# Side-chain swaps in a minibinder against a DUF2187 domain-containing protein

The target is a DUF2187 domain-containing protein from Lactobacillaceae.

Target sequence: MDKENLNIGDIVTGKVNEDLESAFTGTVEKVYENSALVTITDFDAVDKANVSELNNKIVVNLKQLKAAKTK

Starting binder: DDDDDDFEDILLQLKRIYKKEKKKAAKKNNGGDDESEIKSKVIKRFSRIYKRVYGKPPSIEEVLAALAIVIAAVND

Folding the sequences together gives this model.
């Protein structure tokens, strides 16, 4: 996603290569130059331990974020 | 300026992880090389988060600087 198309409070789906095995859904908390801090709200059970270690927050590169459907 | 905010958030997450691992090690009564294992976890997490932010792995100097900052912040 582009920085201009991303707003605080947006619901996004992210996928990362190493921390989490599955895609997750979260709410954008902060937008940086190349990344965003996402508060994870929905995640696969296999990632529960990793999400807990991250305190439900993950920094994700904007290119690895997608806008979730408004739902 | 905004780039500094990205790096500070990386360090904040690392501080939380390091603190959690230290408490876990102390509870398990793991003497000996607990520090080495904790450092390895911090390095691994820093590299992972850094790659997400910048799209490349950090240099060895950046890893060592981040590790030193995190250890100092937790150890008081």
């Amino acid at each position: 996603m582009d920085k201009e198309n991303l707003n605080i409070g947006d619901i996004v789906t992210g996928k990362v290569n190493e921390d989490l095995e599955s895609a997750f859904t979260g709410t954008v908390e902060k937008v940086y130059e190349n990344s965003a801090l996402v508060t994870i709200t929905d995640f696969d059970a296999v990632d529960k331990a990793n999400v807990s270690e991250l305190n439900n927050k993950i920094v994700v590169n904007l290119k690895q974020l997608k806008a979730a459907k408004t739902k | 300026d905004d780039d500094d905010d990205d790096f500070e958030d990386i360090l904040l997450q690392l501080k939380r992880i390091y603190k959690k691992e230290k408490k876990k090690a102390a509870k398990k009564n793991n003497g000996g090389d607990d520090e080495s294992e904790i450092k390895s976890k911090v390095i691994k997490r820093f590299s992972r988060i850094y790659k997400r932010v910048y799209g490349k792995p950090p240099s060895i100097e950046e890893v060592l600087a981040a590790l030193a900052i995190v250890i100092a912040a937790v150890n008081d």

All structures and binding outcomes described here are computed rather than measured.

## The binder helices and the target surface around Tyr32 and Val59

The first mutant combines D6A in binder helix 1 with R45K and R48F in helix 2, and the predicted verdict is inconsequential. Neither it nor the starting design settles into a reliable position on the target, so there are no contacts to interpret. The starting design remains the current lead.

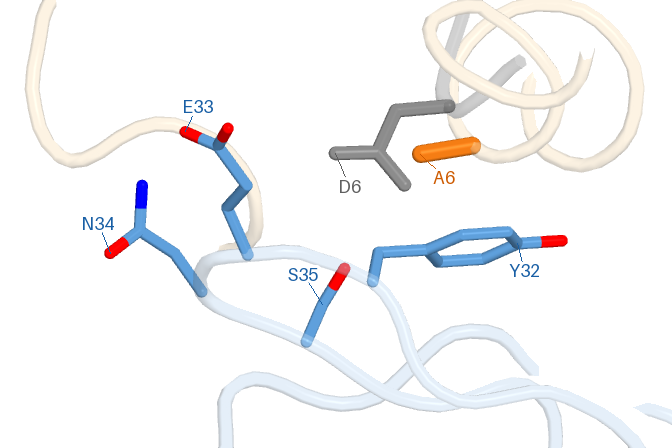
D6A with target Tyr32, Glu33, Asn34 and Ser35; close-ups show the old side chain in gray, the new one in orange and target residues in blue. Throughout, dashed lines are the polar contacts of just the one model drawn; only those that persist from model to model count as bonds in the text.

For D2E, Q13I and V53M, predicted affinity is improved. The binder now takes up a defined position, with its Met53 against target Tyr32 and Val59 and its Ile13 grazing target Leu37 and Val59. Binder Glu2 has no lasting contact. The long, flexible methionine plausibly helps anchor the binder on this nonpolar patch, although its contribution is not isolated. This mutant becomes the current lead.

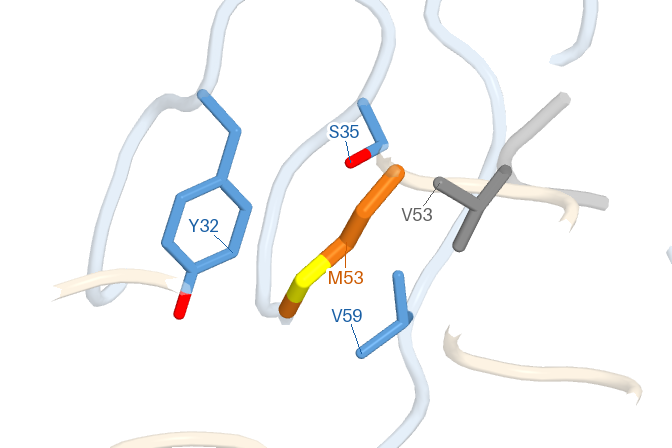
V53M with target Tyr32, Ser35 and Val59.

Under D6N, K20F and R52K, the modelled affinity moves downward. Binder Asn6 rests on target Tyr32 as the aspartate did. Binder Phe20 lies against target Ser52 but cannot make the lysine's hydrogen bonds to it. At binder position 52, arginine forms salt bridges with target Glu18 and Asp19, whereas lysine keeps the Asp19 bridge and the Val59 contacts but loses Glu18. Either loss of polar contact could matter, and the swaps are dropped.

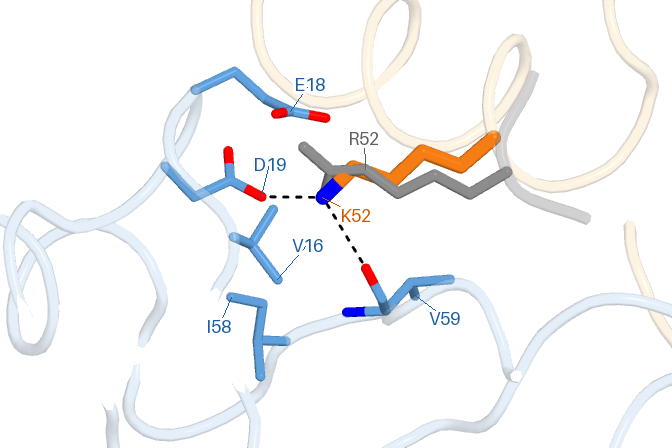
R52K with target Val16, Glu18, Asp19, Ile58 and Val59.

D6F is worth a look, because it improves predicted binding on its own. Both side chains lie against target Tyr32, but a phenyl ring probably suits that aromatic neighbor better than a carboxylate, which is costly to remove from water. Contacts also shift elsewhere: binder Glu2 gains a salt bridge with target Lys3 while nearing the like-charged Glu33, and binder Arg45 loses its bridge to target Glu53. Phe6 joins the current lead.

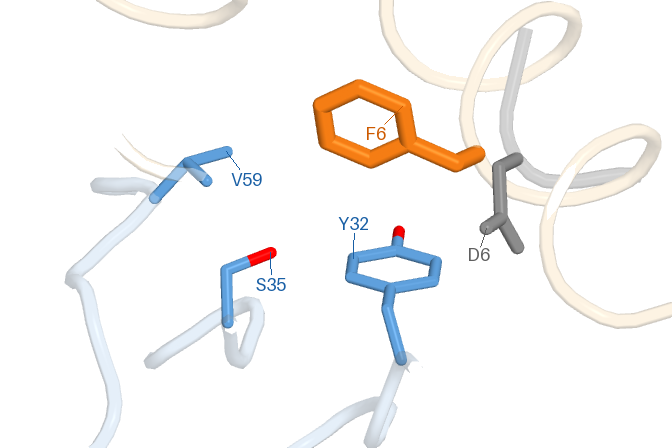
D6F with target Tyr32, Ser35 and Val59.

The mutant carrying I17V, I49M and G55N receives a computed verdict of beneficial. Binder Val17 brushes target Glu53, where isoleucine had no persistent contact, and binder Met49 takes over the packing on target Val59. In the binder's loop, Asn55 supplies an amide that glycine lacks and hydrogen-bonds to target Asn61. Binder Phe6 and Ile13 also gain contact with target Val59 and Lys57, respectively. The credit cannot be divided, and all three swaps are carried forward.

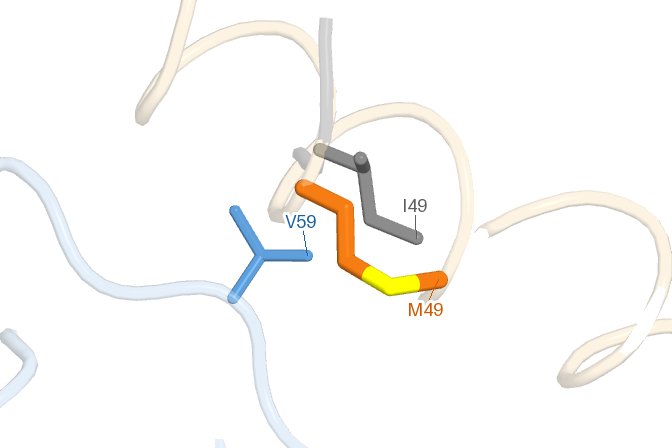
I49M with target Val59.

## The target's acidic residues and their neighbors

With I10R, R45Y and R48H, predicted affinity is severely compromised. Binder Arg10 loses the isoleucine's light touch on target Val59. In the current lead, Arg45 forms salt bridges with target Asp19 and Glu53, and binder Arg48 also pairs with Asp19. Tyrosine and histidine retain packing and hydrogen bonds here, but the salt bridges from both positions disappear. Removing positive charge opposite these carboxylates is a likely cause, and the current lead stands.

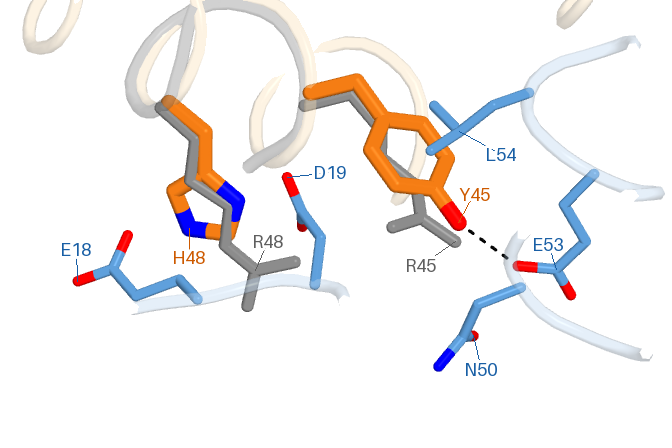
R45Y and R48H with target Glu18, Asp19, Asn50, Glu53 and Leu54.

Under V17L, R52K and N55R, the expected affinity falls. Binder Leu17 presses more fully on target Glu53 than valine does. Binder Lys52 forms salt bridges with target Glu18 and Asp19, but lacks the arginine's contacts with target Val16 and the Glu18 backbone. Binder Arg55 only skims target Asn61, giving up the asparagine's hydrogen bond, and binder Arg48 loses its hold on target Glu18 and Asp19. Any of these changes could contribute, and no swap is kept.

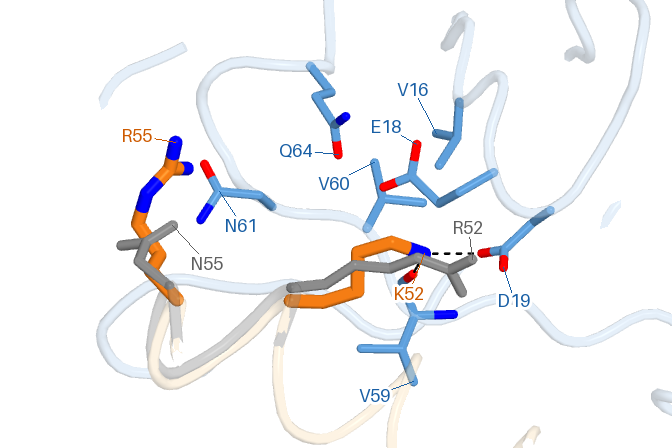
R52K and N55R with target Val16, Glu18, Asp19, Val59 and Asn61.

K20V merits attention, because it leaves predicted binding about where it was. Binder Lys20 makes only glancing contact with target Ser52 and Asn55, and valine makes none that persists, while binder Arg16 gains a hydrogen bond to target Asn55. The lysine appears to contribute little in this setting. The current lead is unchanged.

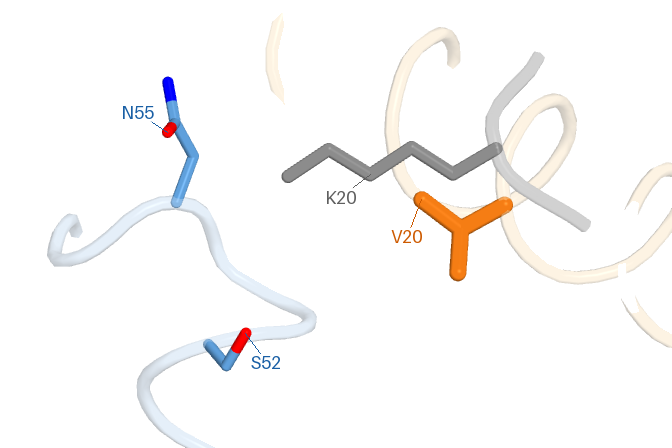
K20V with target Ser52 and Asn55.

## Polar contacts along both helices

For the mutant with D9T, R16S and K20V, the predicted effect is beneficial. Binder Thr9 trades the aspartate's salt bridge with target Lys30 for a hydrogen bond, still bonds to target Tyr32 and adds packing on target Leu37. Threonine's hydroxyl and methyl groups seem suited to this mixed surface, and binder Asp5 now provides a bridge to Lys30.

Binder Ser16 hydrogen-bonds to the backbone of target Glu53, whereas arginine lay against target Asn55, and binder Val20 now rests on Glu53. Because K20V alone is neutral, the gain probably depends on one or both of its companions. All three swaps enter the current lead.

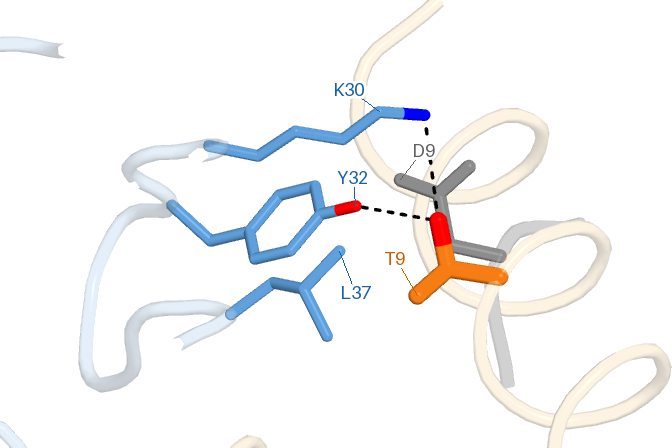
D9T with target Lys30, Tyr32 and Leu37.

Computed affinity for D5E, R48S and R52Y is compromised. Binder Glu5 keeps the aspartate's charge but loses its salt bridge with target Lys30 and its hydrogen bond to Tyr32, suggesting that length matters there. Binder Ser48 and Tyr52 both hydrogen-bond to target Asp19, but neither neutral side chain can replace the arginines' salt bridges to that acidic loop. With losses on both helices, no single swap can be blamed, and the mutant is set aside.

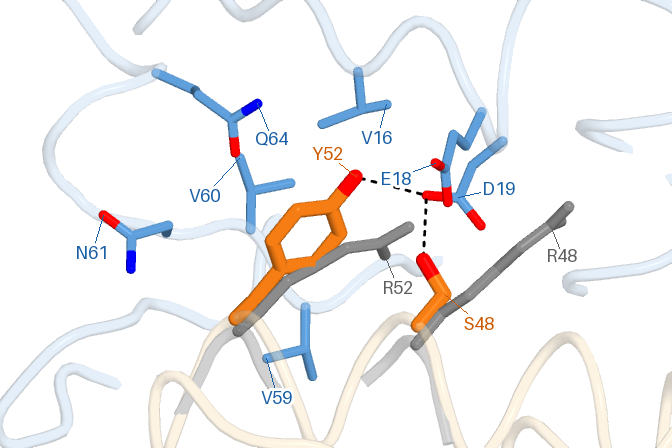
R52Y and R48S with target Val16, Glu18, Asp19, Val60 and Asn61.

Under E2L, D5W and V17H, predicted affinity drops steeply. Binder Leu2 disengages, losing the glutamate's salt bridge with target Lys3 and its hydrogen bond to the target's Glu33 backbone. Binder Trp5 still covers target Lys30 and Tyr32, but without the aspartate's polar bonds. Binder His17 sits against target Glu53, as valine does. Losing the acidic partners of the target lysines may explain the drop, though added bulk at binder position 17 could share in it. The current lead is retained.

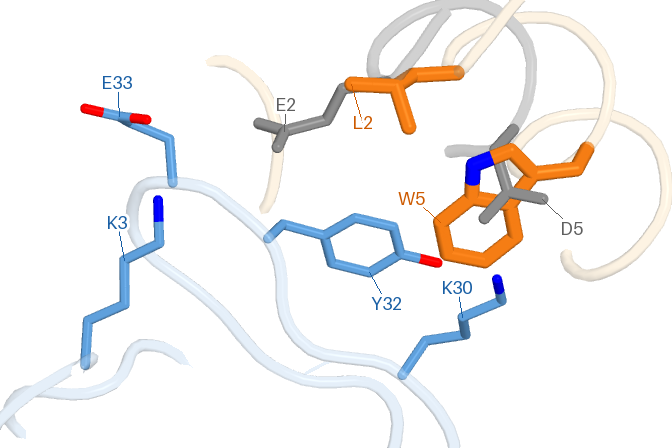
D5W and E2L with target Lys3, Lys30, Tyr32 and Glu33.

The combination of S16E, K24R and R48K is worth a look, because it impairs modelled binding. Binder Arg24 preserves the salt bridge with target Glu53, and binder Lys48 reproduces the arginine's contacts with target Glu18 and Asp19. Binder Glu16, however, lies against target Asn55 and forfeits the serine's bond to the Glu53 backbone. Binder Ile13 also parts from target Leu54, and binder Arg45 from target Asn50. S16E is a reasonable but unproven suspect, and none of the swaps is adopted.

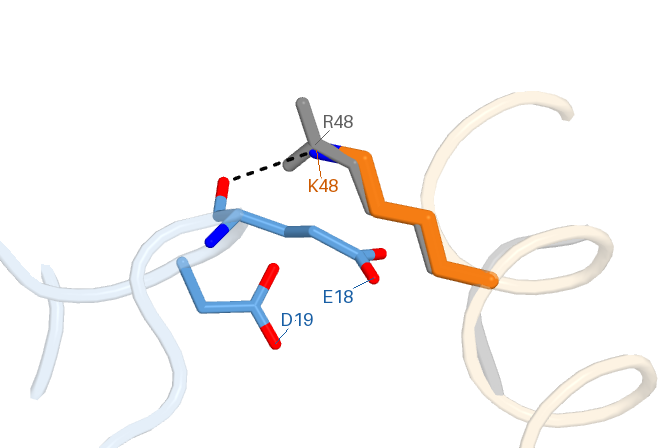
R48K with target Glu18 and Asp19.

## Helix 2 and the middle of helix 1

The predicted verdict on I10L, R45K and R52E is detrimental. Binder Leu10, like isoleucine, only grazes target Val59. Binder Lys45 holds target Asp19 but lacks the arginine's contacts with target Asn50, Glu53 and Leu54. Binder Glu52 engages only target Asn61, losing the salt bridges to Glu18 and Asp19 and the contacts with Val59. Reversing the charge beside an acidic loop is probably unfavorable, as is the thinner network around Lys45. The current lead stays in place.

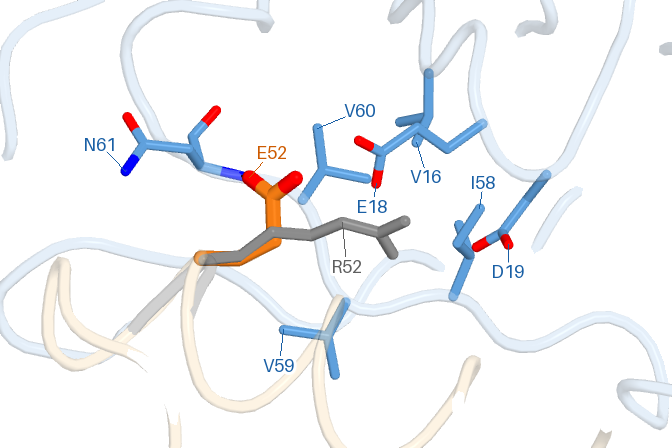
R52E with target Glu18, Asp19, Val59 and Asn61.

For L12N and K51R, expected affinity is improved. Neither binder position makes lasting contact with the target before or after the swaps, so the contacts do not explain the gain. Both swaps pass into the current lead.

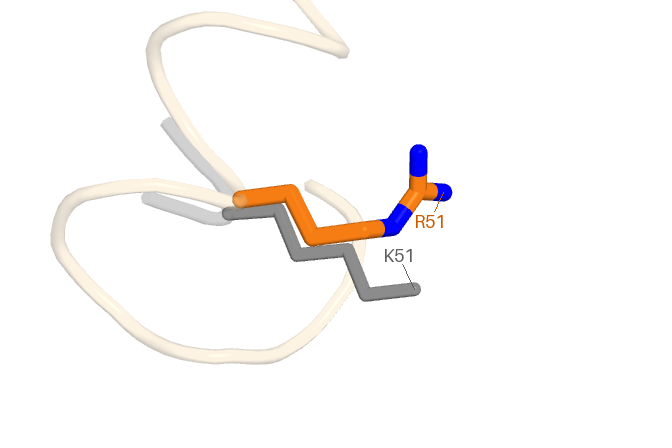
K51R, with no target residue near enough to be drawn.

Under D5M, R45Y and R52I, computed affinity moves far downward. Binder Met5 merely brushes target Tyr32 and loses the salt bridge to Lys30. Binder Tyr45 hydrogen-bonds to target Glu53 but cannot pair ionically with it or with Asp19. Binder Ile52 lies along target Val59, Val60 and Asn61 without the arginine's salt bridge or hydrogen bonds. Packing seems a poor substitute for these charged contacts, even with a new bridge from binder Lys41 to target Glu53. The swaps are discarded.

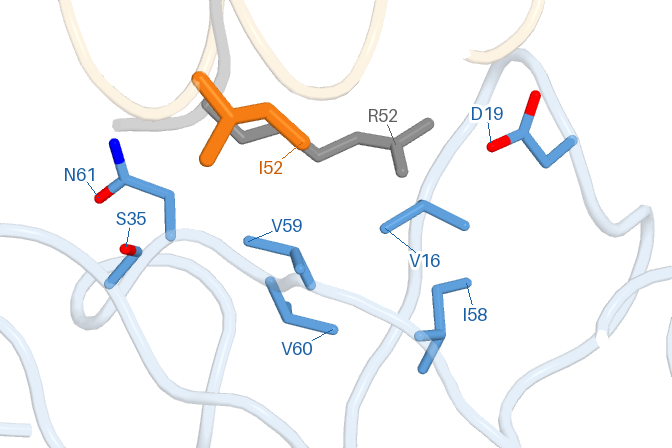
R52I with target Val16, Asp19, Val59, Val60 and Asn61.

V17L merits attention, because it impairs predicted binding by itself. Valine and leucine both rest on target Glu53, but with leucine, binder Glu21 no longer packs against that residue. A new salt bridge from binder Arg51 to target Glu18 does not rescue the mutant. The longer side chain may disturb how helix 1 sits on the target, although the contacts do not establish this. The current lead keeps Val17.

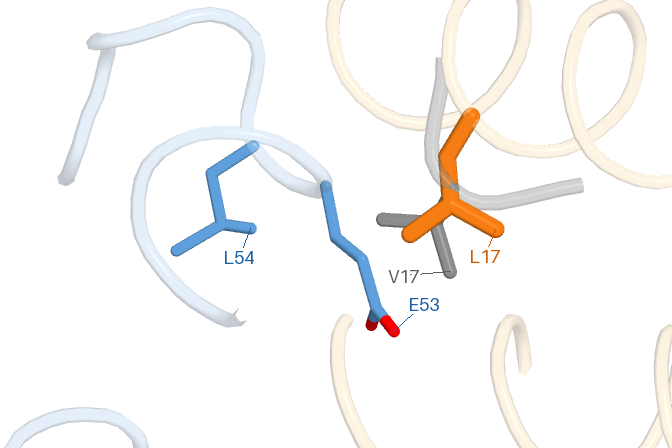
V17L with target Glu53 and Leu54.

## The whole interface

The best design overall is the mutant that introduces L12N and K51R. It also carries D2E, D6F, D9T, Q13I, R16S, I17V, K20V, I49M, V53M and G55N. It is predicted to bind far better than the starting design, and its interface is modelled with confidence.

Final binder: DEDDDFFETILNILKSVYKVEKKKAAKKNNGGDDESEIKSKVIKRFSRMYRRMYNKPPSIEEVLAALAIVIAAVND

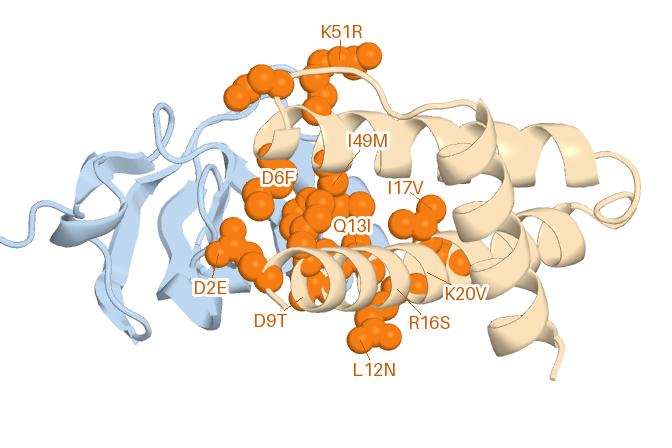
The final complex, with the target in pale blue, the binder in pale orange and side chains that differ from the start as orange spheres.

The predictions favor a nonpolar center flanked by complementary charges. In the center, binder Phe6, Met49 and Met53 together cover target Tyr32 and Val59, while binder Ile13 meets target Leu54 and Lys57. The aromatic ring at position 6 has the most direct support, since its benefit appears in a single swap.

On one flank, the favored binder has acidic Glu2 and Asp5 facing target Lys3 and Lys30. On the other, its Lys24, Arg45, Arg48 and Arg52 face the acidic surface formed by target Glu18, Asp19 and Glu53. Arginine looks especially apt at positions 45 and 52, where it combines charge, hydrogen bonding and packing. Compact polar residues at binder positions 9, 16 and 55 add hydrogen bonds, and valine is preferred to leucine at position 17.

The predictions argue against leucine at binder position 17 directly. From mutants with several swaps, they also caution against nonpolar residues at positions 2 and 5, glutamate at positions 5 and 16, and neutral residues at positions 45 and 48. At position 52 they favor keeping arginine, since every mutant that replaces it, even with lysine, is predicted to bind less well.